Our target is a bacterial RNA 2',3'-cyclic phosphodiesterase. The site we are looking at spans several strands and their neighbouring loops, with a mix of aromatic, polar and charged side chains.

The target: MIRAFIAVSLASVVIEEIAKVQRALQSAKGDIRWTRAEGWHLTLKFLGDISPAHVTPIVEALGRALATEPPLHVVAQGLGAFPHLKHPRVVWAGVHGEGLAALSEKIETALRALDFPPEERALTPHLTLGRVRSLRGWEQVLSVVQAHEQARFGESEITEVTLYQSDLQPTGAVYRALGAIALTPQHTA

Our starting minibinder, 64 residues long: MERKFKIYWMLESPDGQTVVRTVSKYTRTRRQAERFARRLIARFKRRYPQYADWESSYMIDGEF

All structures and binding outcomes here are predictions, untested by experiment. We compare each design with the baseline, the best so far, and keep its replacements only if it becomes the new baseline. Replacements are always in the binder.

## Design 1

We begin with D15Q, Y48F and S57W, and predicted affinity decreases. Binder loop residue D15 had a salt bridge to target R3 and a hydrogen bond to S166, while binder Y48 bonded to the backbone of target P118. Losing the charge or hydroxyl may matter, but the variant cannot be placed reliably.

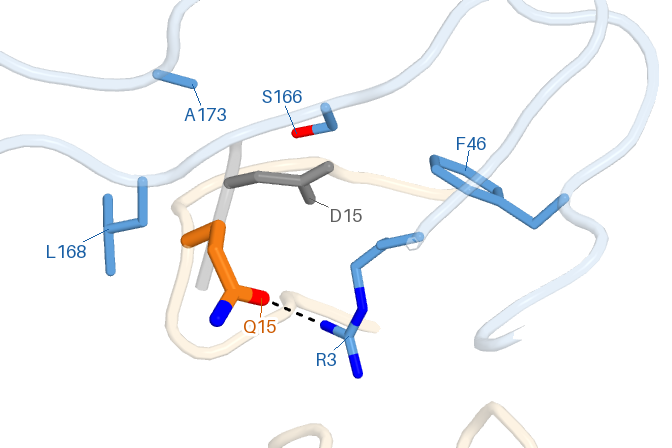
D15Q, with the old side chain gray, the new one orange, and target residues including R3, S166 and L168 blue. The close-ups each come from a single predicted structure, whose polar contacts are dashed; the text goes by what most predictions agree on, which may be fewer bonds.

## Design 2

D15N with F44I is predicted to weaken binding. Again the pose is uncertain. Binder F44, on the helix, had no stable target contact, so suspicion falls on the charge lost at 15, though neither design isolates it.

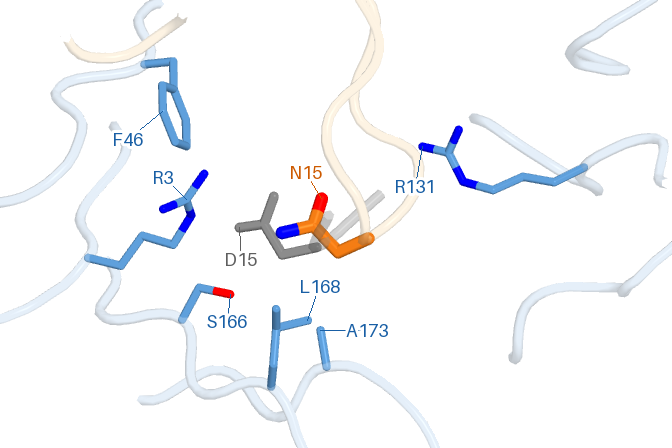
D15N, overlaid on the earlier pose, near target R3, S166 and L168.

## Design 3

With P14K and Y48N, predicted affinity increases, giving us a new baseline. In one binder loop, lysine lies against target L168, which proline only grazed. In another, asparagine gives up tyrosine's hydrogen bond to target P118. The added packing may outweigh that loss.

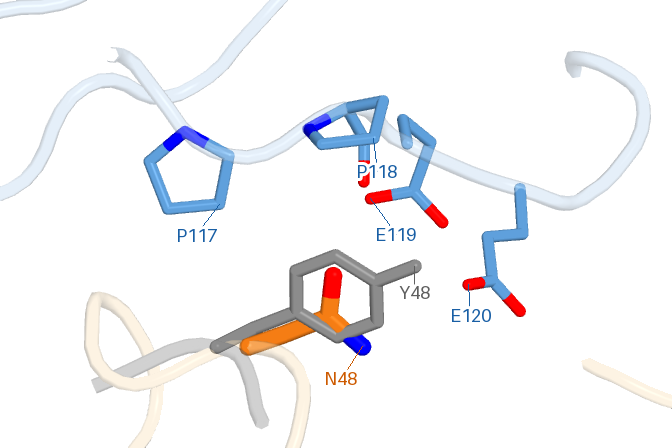
Y48N beside target P118, E119 and E120.

## Design 4

V20P alone is predicted to strengthen binding, and we keep it. On the binder's second strand, valine touched target F82; proline also reaches T124 and H126. Its compact ring seems to suit this patch, even though binder E55 loses its salt bridge to target R89.

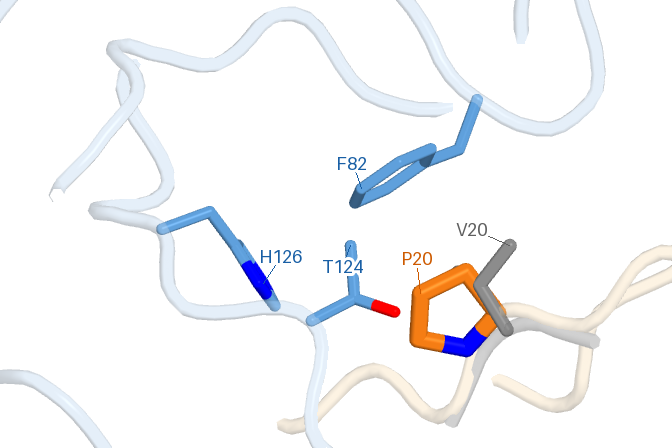
V20P with target F82, T124 and H126.

## Design 5

Next comes M59F: predicted affinity increases, and it joins the baseline. Both side chains, on the third strand, meet target H84, K86 and H87. The partners alone don't explain the gain, but a rigid aromatic ring may fit the histidines better.

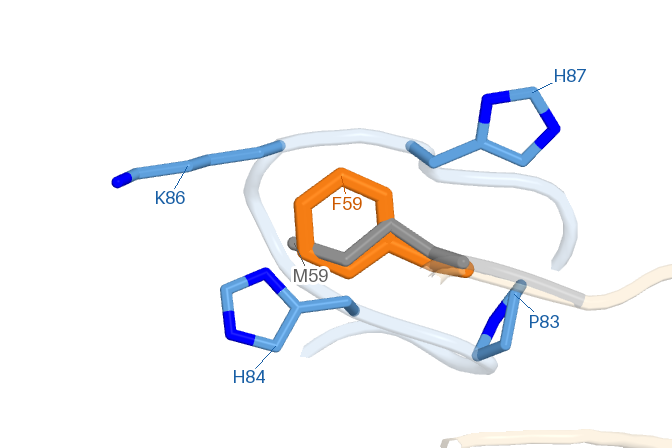
M59F with target H84, K86 and H87.

## Design 6

Y8H leaves predicted affinity about the same. Either ring, on the first strand, rests against target P83 and H84, so tyrosine's hydroxyl appears dispensable.

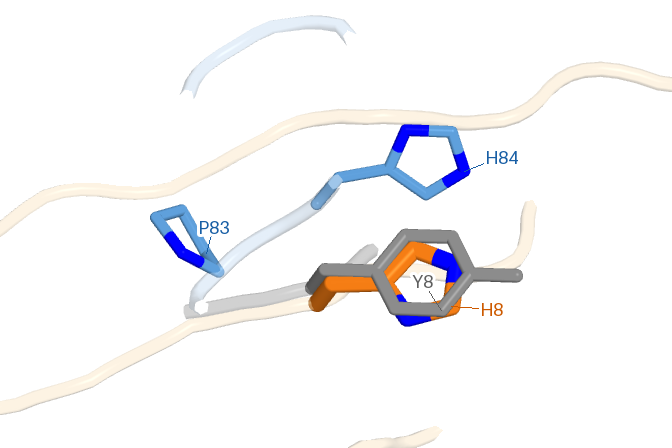
Y8H beside target P83 and H84.

## Design 7

Together, Q17L, Y51H and F59S are predicted to weaken binding greatly. On the second strand, leucine retains glutamine's contact with target F5 and F46 but cannot hydrogen-bond to H41 and T43. Binder H51 still bonds to target E119, while binder S59 loses target K86 and bonds to H87. Glutamine's lost bonds are a plausible cause, though not an isolated one.

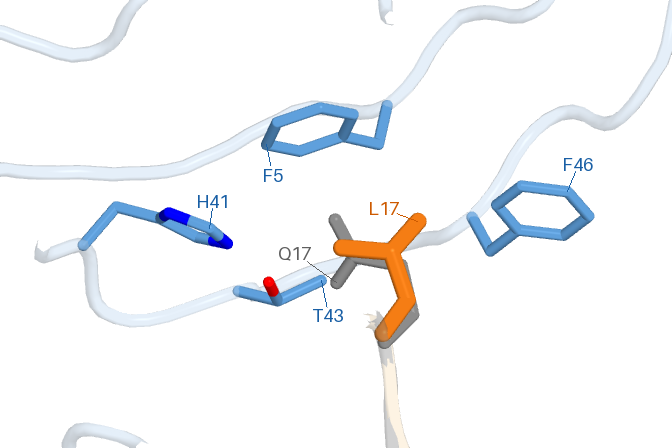
Q17L among target F5, H41, T43 and F46.

## Design 8

Now take T18V, R21G and Q50R. Predicted affinity increases, and all three carry forward. Valine adds target V90 to its contact with F82. Glycine removes a positive charge beside target R121. Arginine, in a loop, forms a salt bridge with target E119 and bonds to the F46 backbone, despite nearby K45. Any of these could contribute.

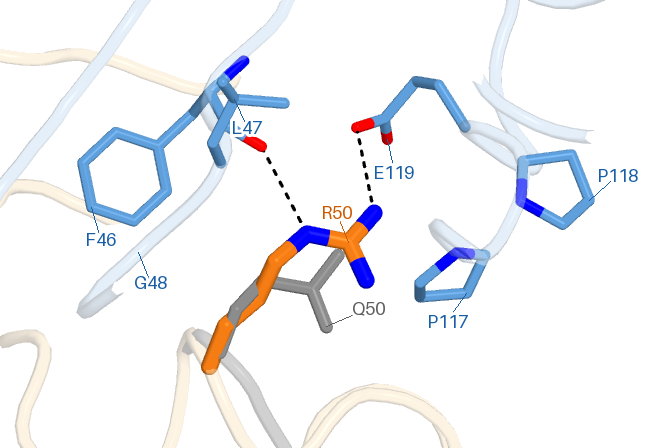
Q50R near target F46 and E119.

## Design 9

Predicted affinity decreases with Y8I, V18T and P20L. Isoleucine loses target H84, and threonine only skims F82 and V90, where valine packed. Leucine keeps proline's partners. A polar hydroxyl in this hydrophobic patch may be part of the cost.

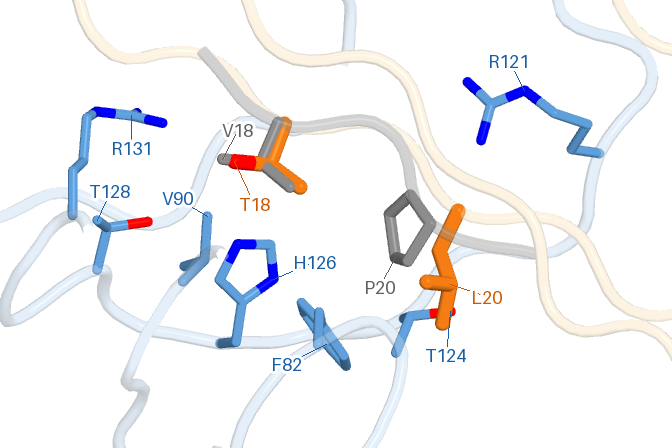
V18T and P20L with target F82, V90 and T124.

## Design 10

D61E makes little difference to predicted binding. The longer side chain reaches from the third strand to form a new salt bridge with target K86. Perhaps the cost of shedding water offsets the attraction.

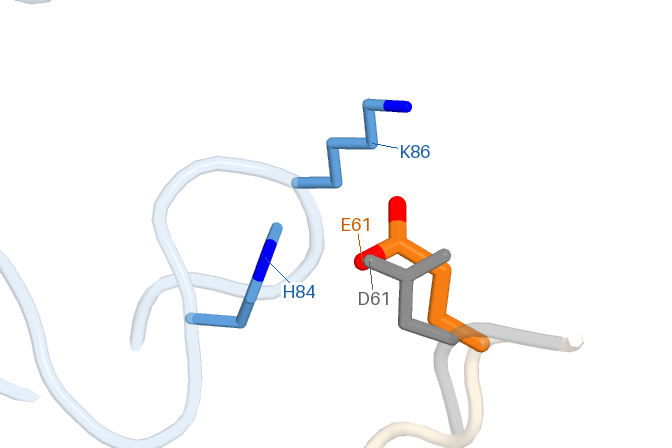
D61E near target H84 and K86.

## Design 11

With N48Y, R50I and F59S, predicted affinity holds roughly steady. Tyrosine bonds to the target backbone at P118 and E120, isoleucine trades the E119 salt bridge for packing on F46 and G48, and serine again loses K86 while bonding to H87. Gains and losses may cancel.

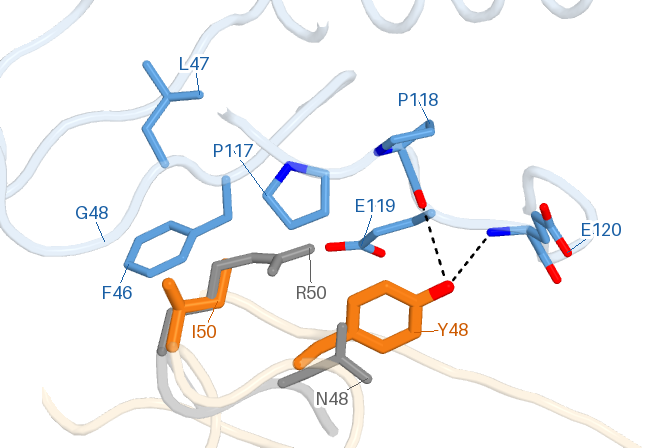
R50I and N48Y with target F46, G48, P118 and E120.

## Design 12

E12V, P20F and Y58I leave predicted binding essentially unchanged. On the first strand, valine gives up salt bridges to target R89 and R131 but lies against V90 and R131. Phenylalanine adds target P83, and binder position 58 stays peripheral. Packing may be compensating for lost charge pairing.

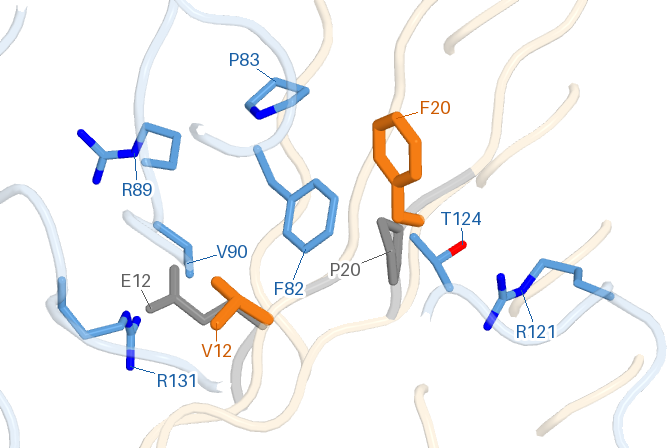
P20F and E12V with target F82, R89, V90 and R131.

## Design 13

Pairing R50I with Y58E has no clear effect on predicted affinity. Isoleucine again exchanges polar bonds for contact with target F46 and G48, while glutamate hardly reaches the target. Binder position 50 seems to accept either chemistry.

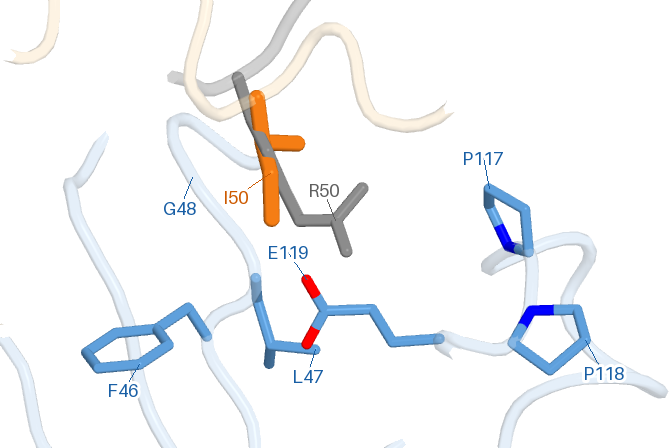
R50I near target F46, G48 and E119.

## Design 14

The combination of E12D, Y51F and F59T is predicted to weaken binding. Aspartate keeps the salt bridges but no longer lies along target R131. Phenylalanine lacks the hydroxyl that bonded to target E119, and threonine loses K86. We cannot separate these losses.

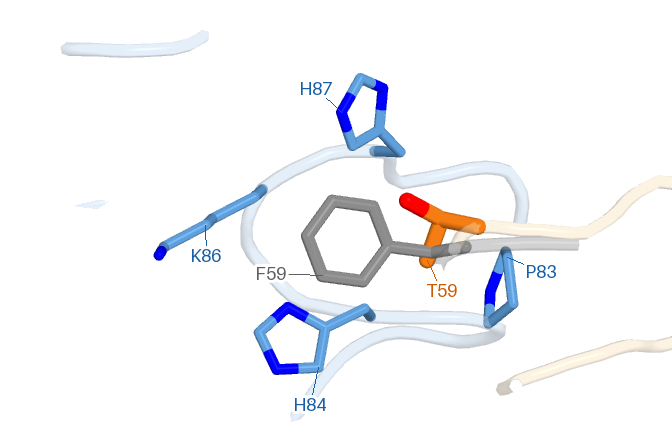
F59T with target P83, H84, K86 and H87.

## Design 15

On its own, F44Y leaves predicted affinity about level. Tyrosine reaches from the helix to hydrogen-bond with target E119 and touch R121, yet these extra contacts bring no evident benefit.

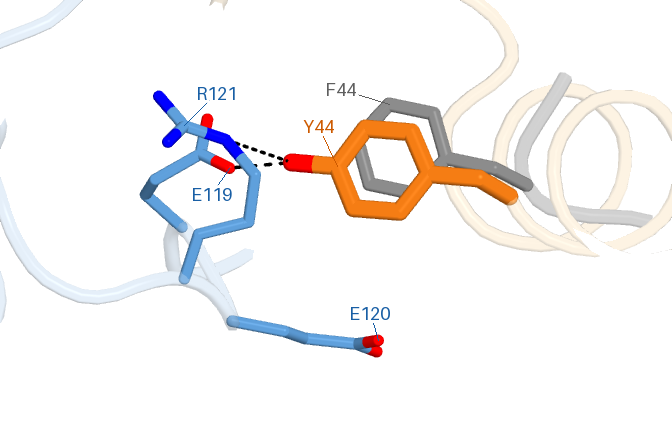
F44Y beside target E119, E120 and R121.

## Design 16

With V18Y and P20F, predicted affinity decreases sharply. Tyrosine gains hydrogen bonds to target H126 and T128, and phenylalanine retains F82 and T124. Elsewhere, however, binder D15 loses its backbone bond to target Y175, and binder Q17 loses target F5. Since P20F appeared in a neutral design earlier, bulk at 18, or the two rings together, may displace the strand.

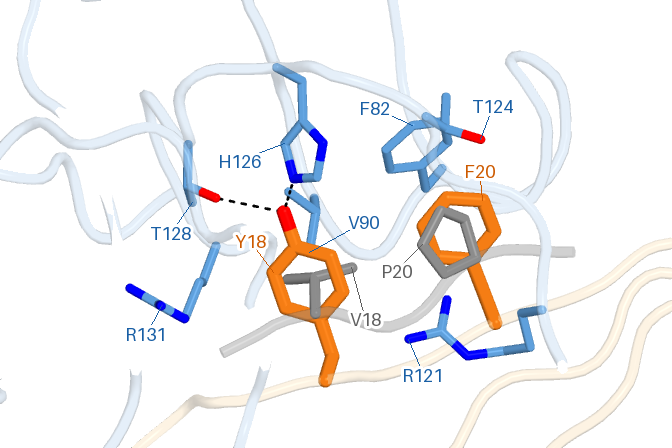
V18Y and P20F with target F82, T124, H126 and T128.

## Design 17

M10V, E12F and F44Y are predicted to strengthen binding, and this becomes the baseline. On the first strand, the shorter valine withdraws from target R89 and V90, while phenylalanine covers both, along with R131. Binder E55 regains its salt bridge to target R89, and the new tyrosine bonds to target E119. F44Y alone was neutral, which suggests that the strand pair helps, one making room for the other.

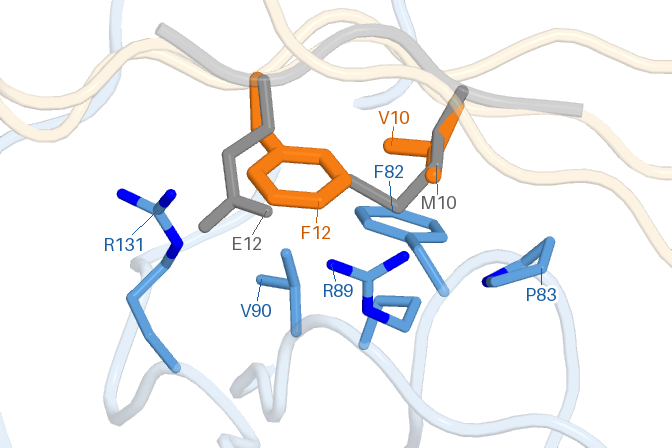
M10V and E12F with target F82, R89, V90 and R131.

## Design 18

After F12M, Y51F and F59Y, predicted affinity is much the same. Methionine and tyrosine keep their predecessors' partners, while binder F51 loses the bond to target E119. That bond appears expendable here.

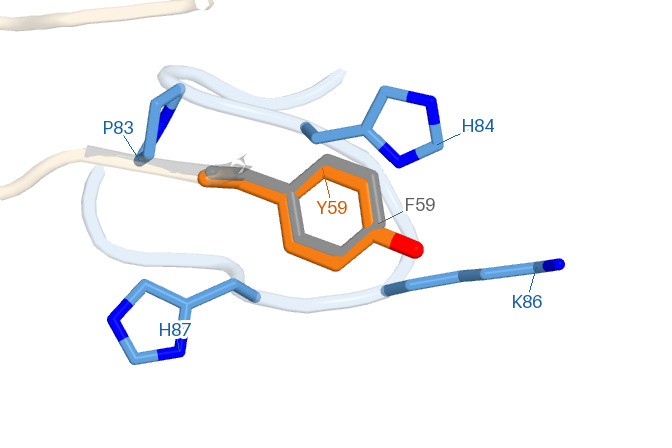
F59Y with target P83, H84, K86 and H87.

## What the target wants

Our best is design 17, which carries M10V, E12F, P14K, T18V, V20P, R21G, F44Y, Y48N, Q50R and M59F. Its interface is confidently modelled, and its predicted binding is far stronger than at the start.

Its sequence: MERKFKIYWVLFSKDGQVVPGTVSKYTRTRRQAERFARRLIARYKRRNPRYADWESSYFIDGEF

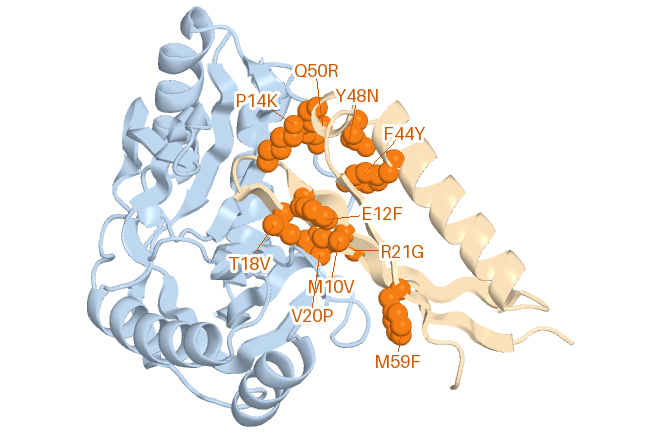
The final complex, with the target pale blue, the binder pale orange and replaced side chains as orange spheres.

The predictions favor a hydrophobic strand surface over target F82 and V90: compact side chains at binder positions 10 and 18, proline at 20, and phenylalanine or methionine at 12, against target R89 and R131. They also favor an aromatic ring at binder 59, beside target H84 and H87. Only the gains at 20 and 59 come from single replacements.

Around that surface, they favor keeping binder D15 for target R3 and S166, and binder Q17 for target H41 and T43. Binder Y51 and W54 supply rings against target F46, while binder 50 tolerates arginine or isoleucine.

The combined replacements suggest what to avoid: a neutral residue at 15, a nonpolar one at 17, a polar or bulky one at 18, and perhaps a positive charge at 21. And an extra salt bridge or hydrogen bond at the edge need not raise predicted affinity.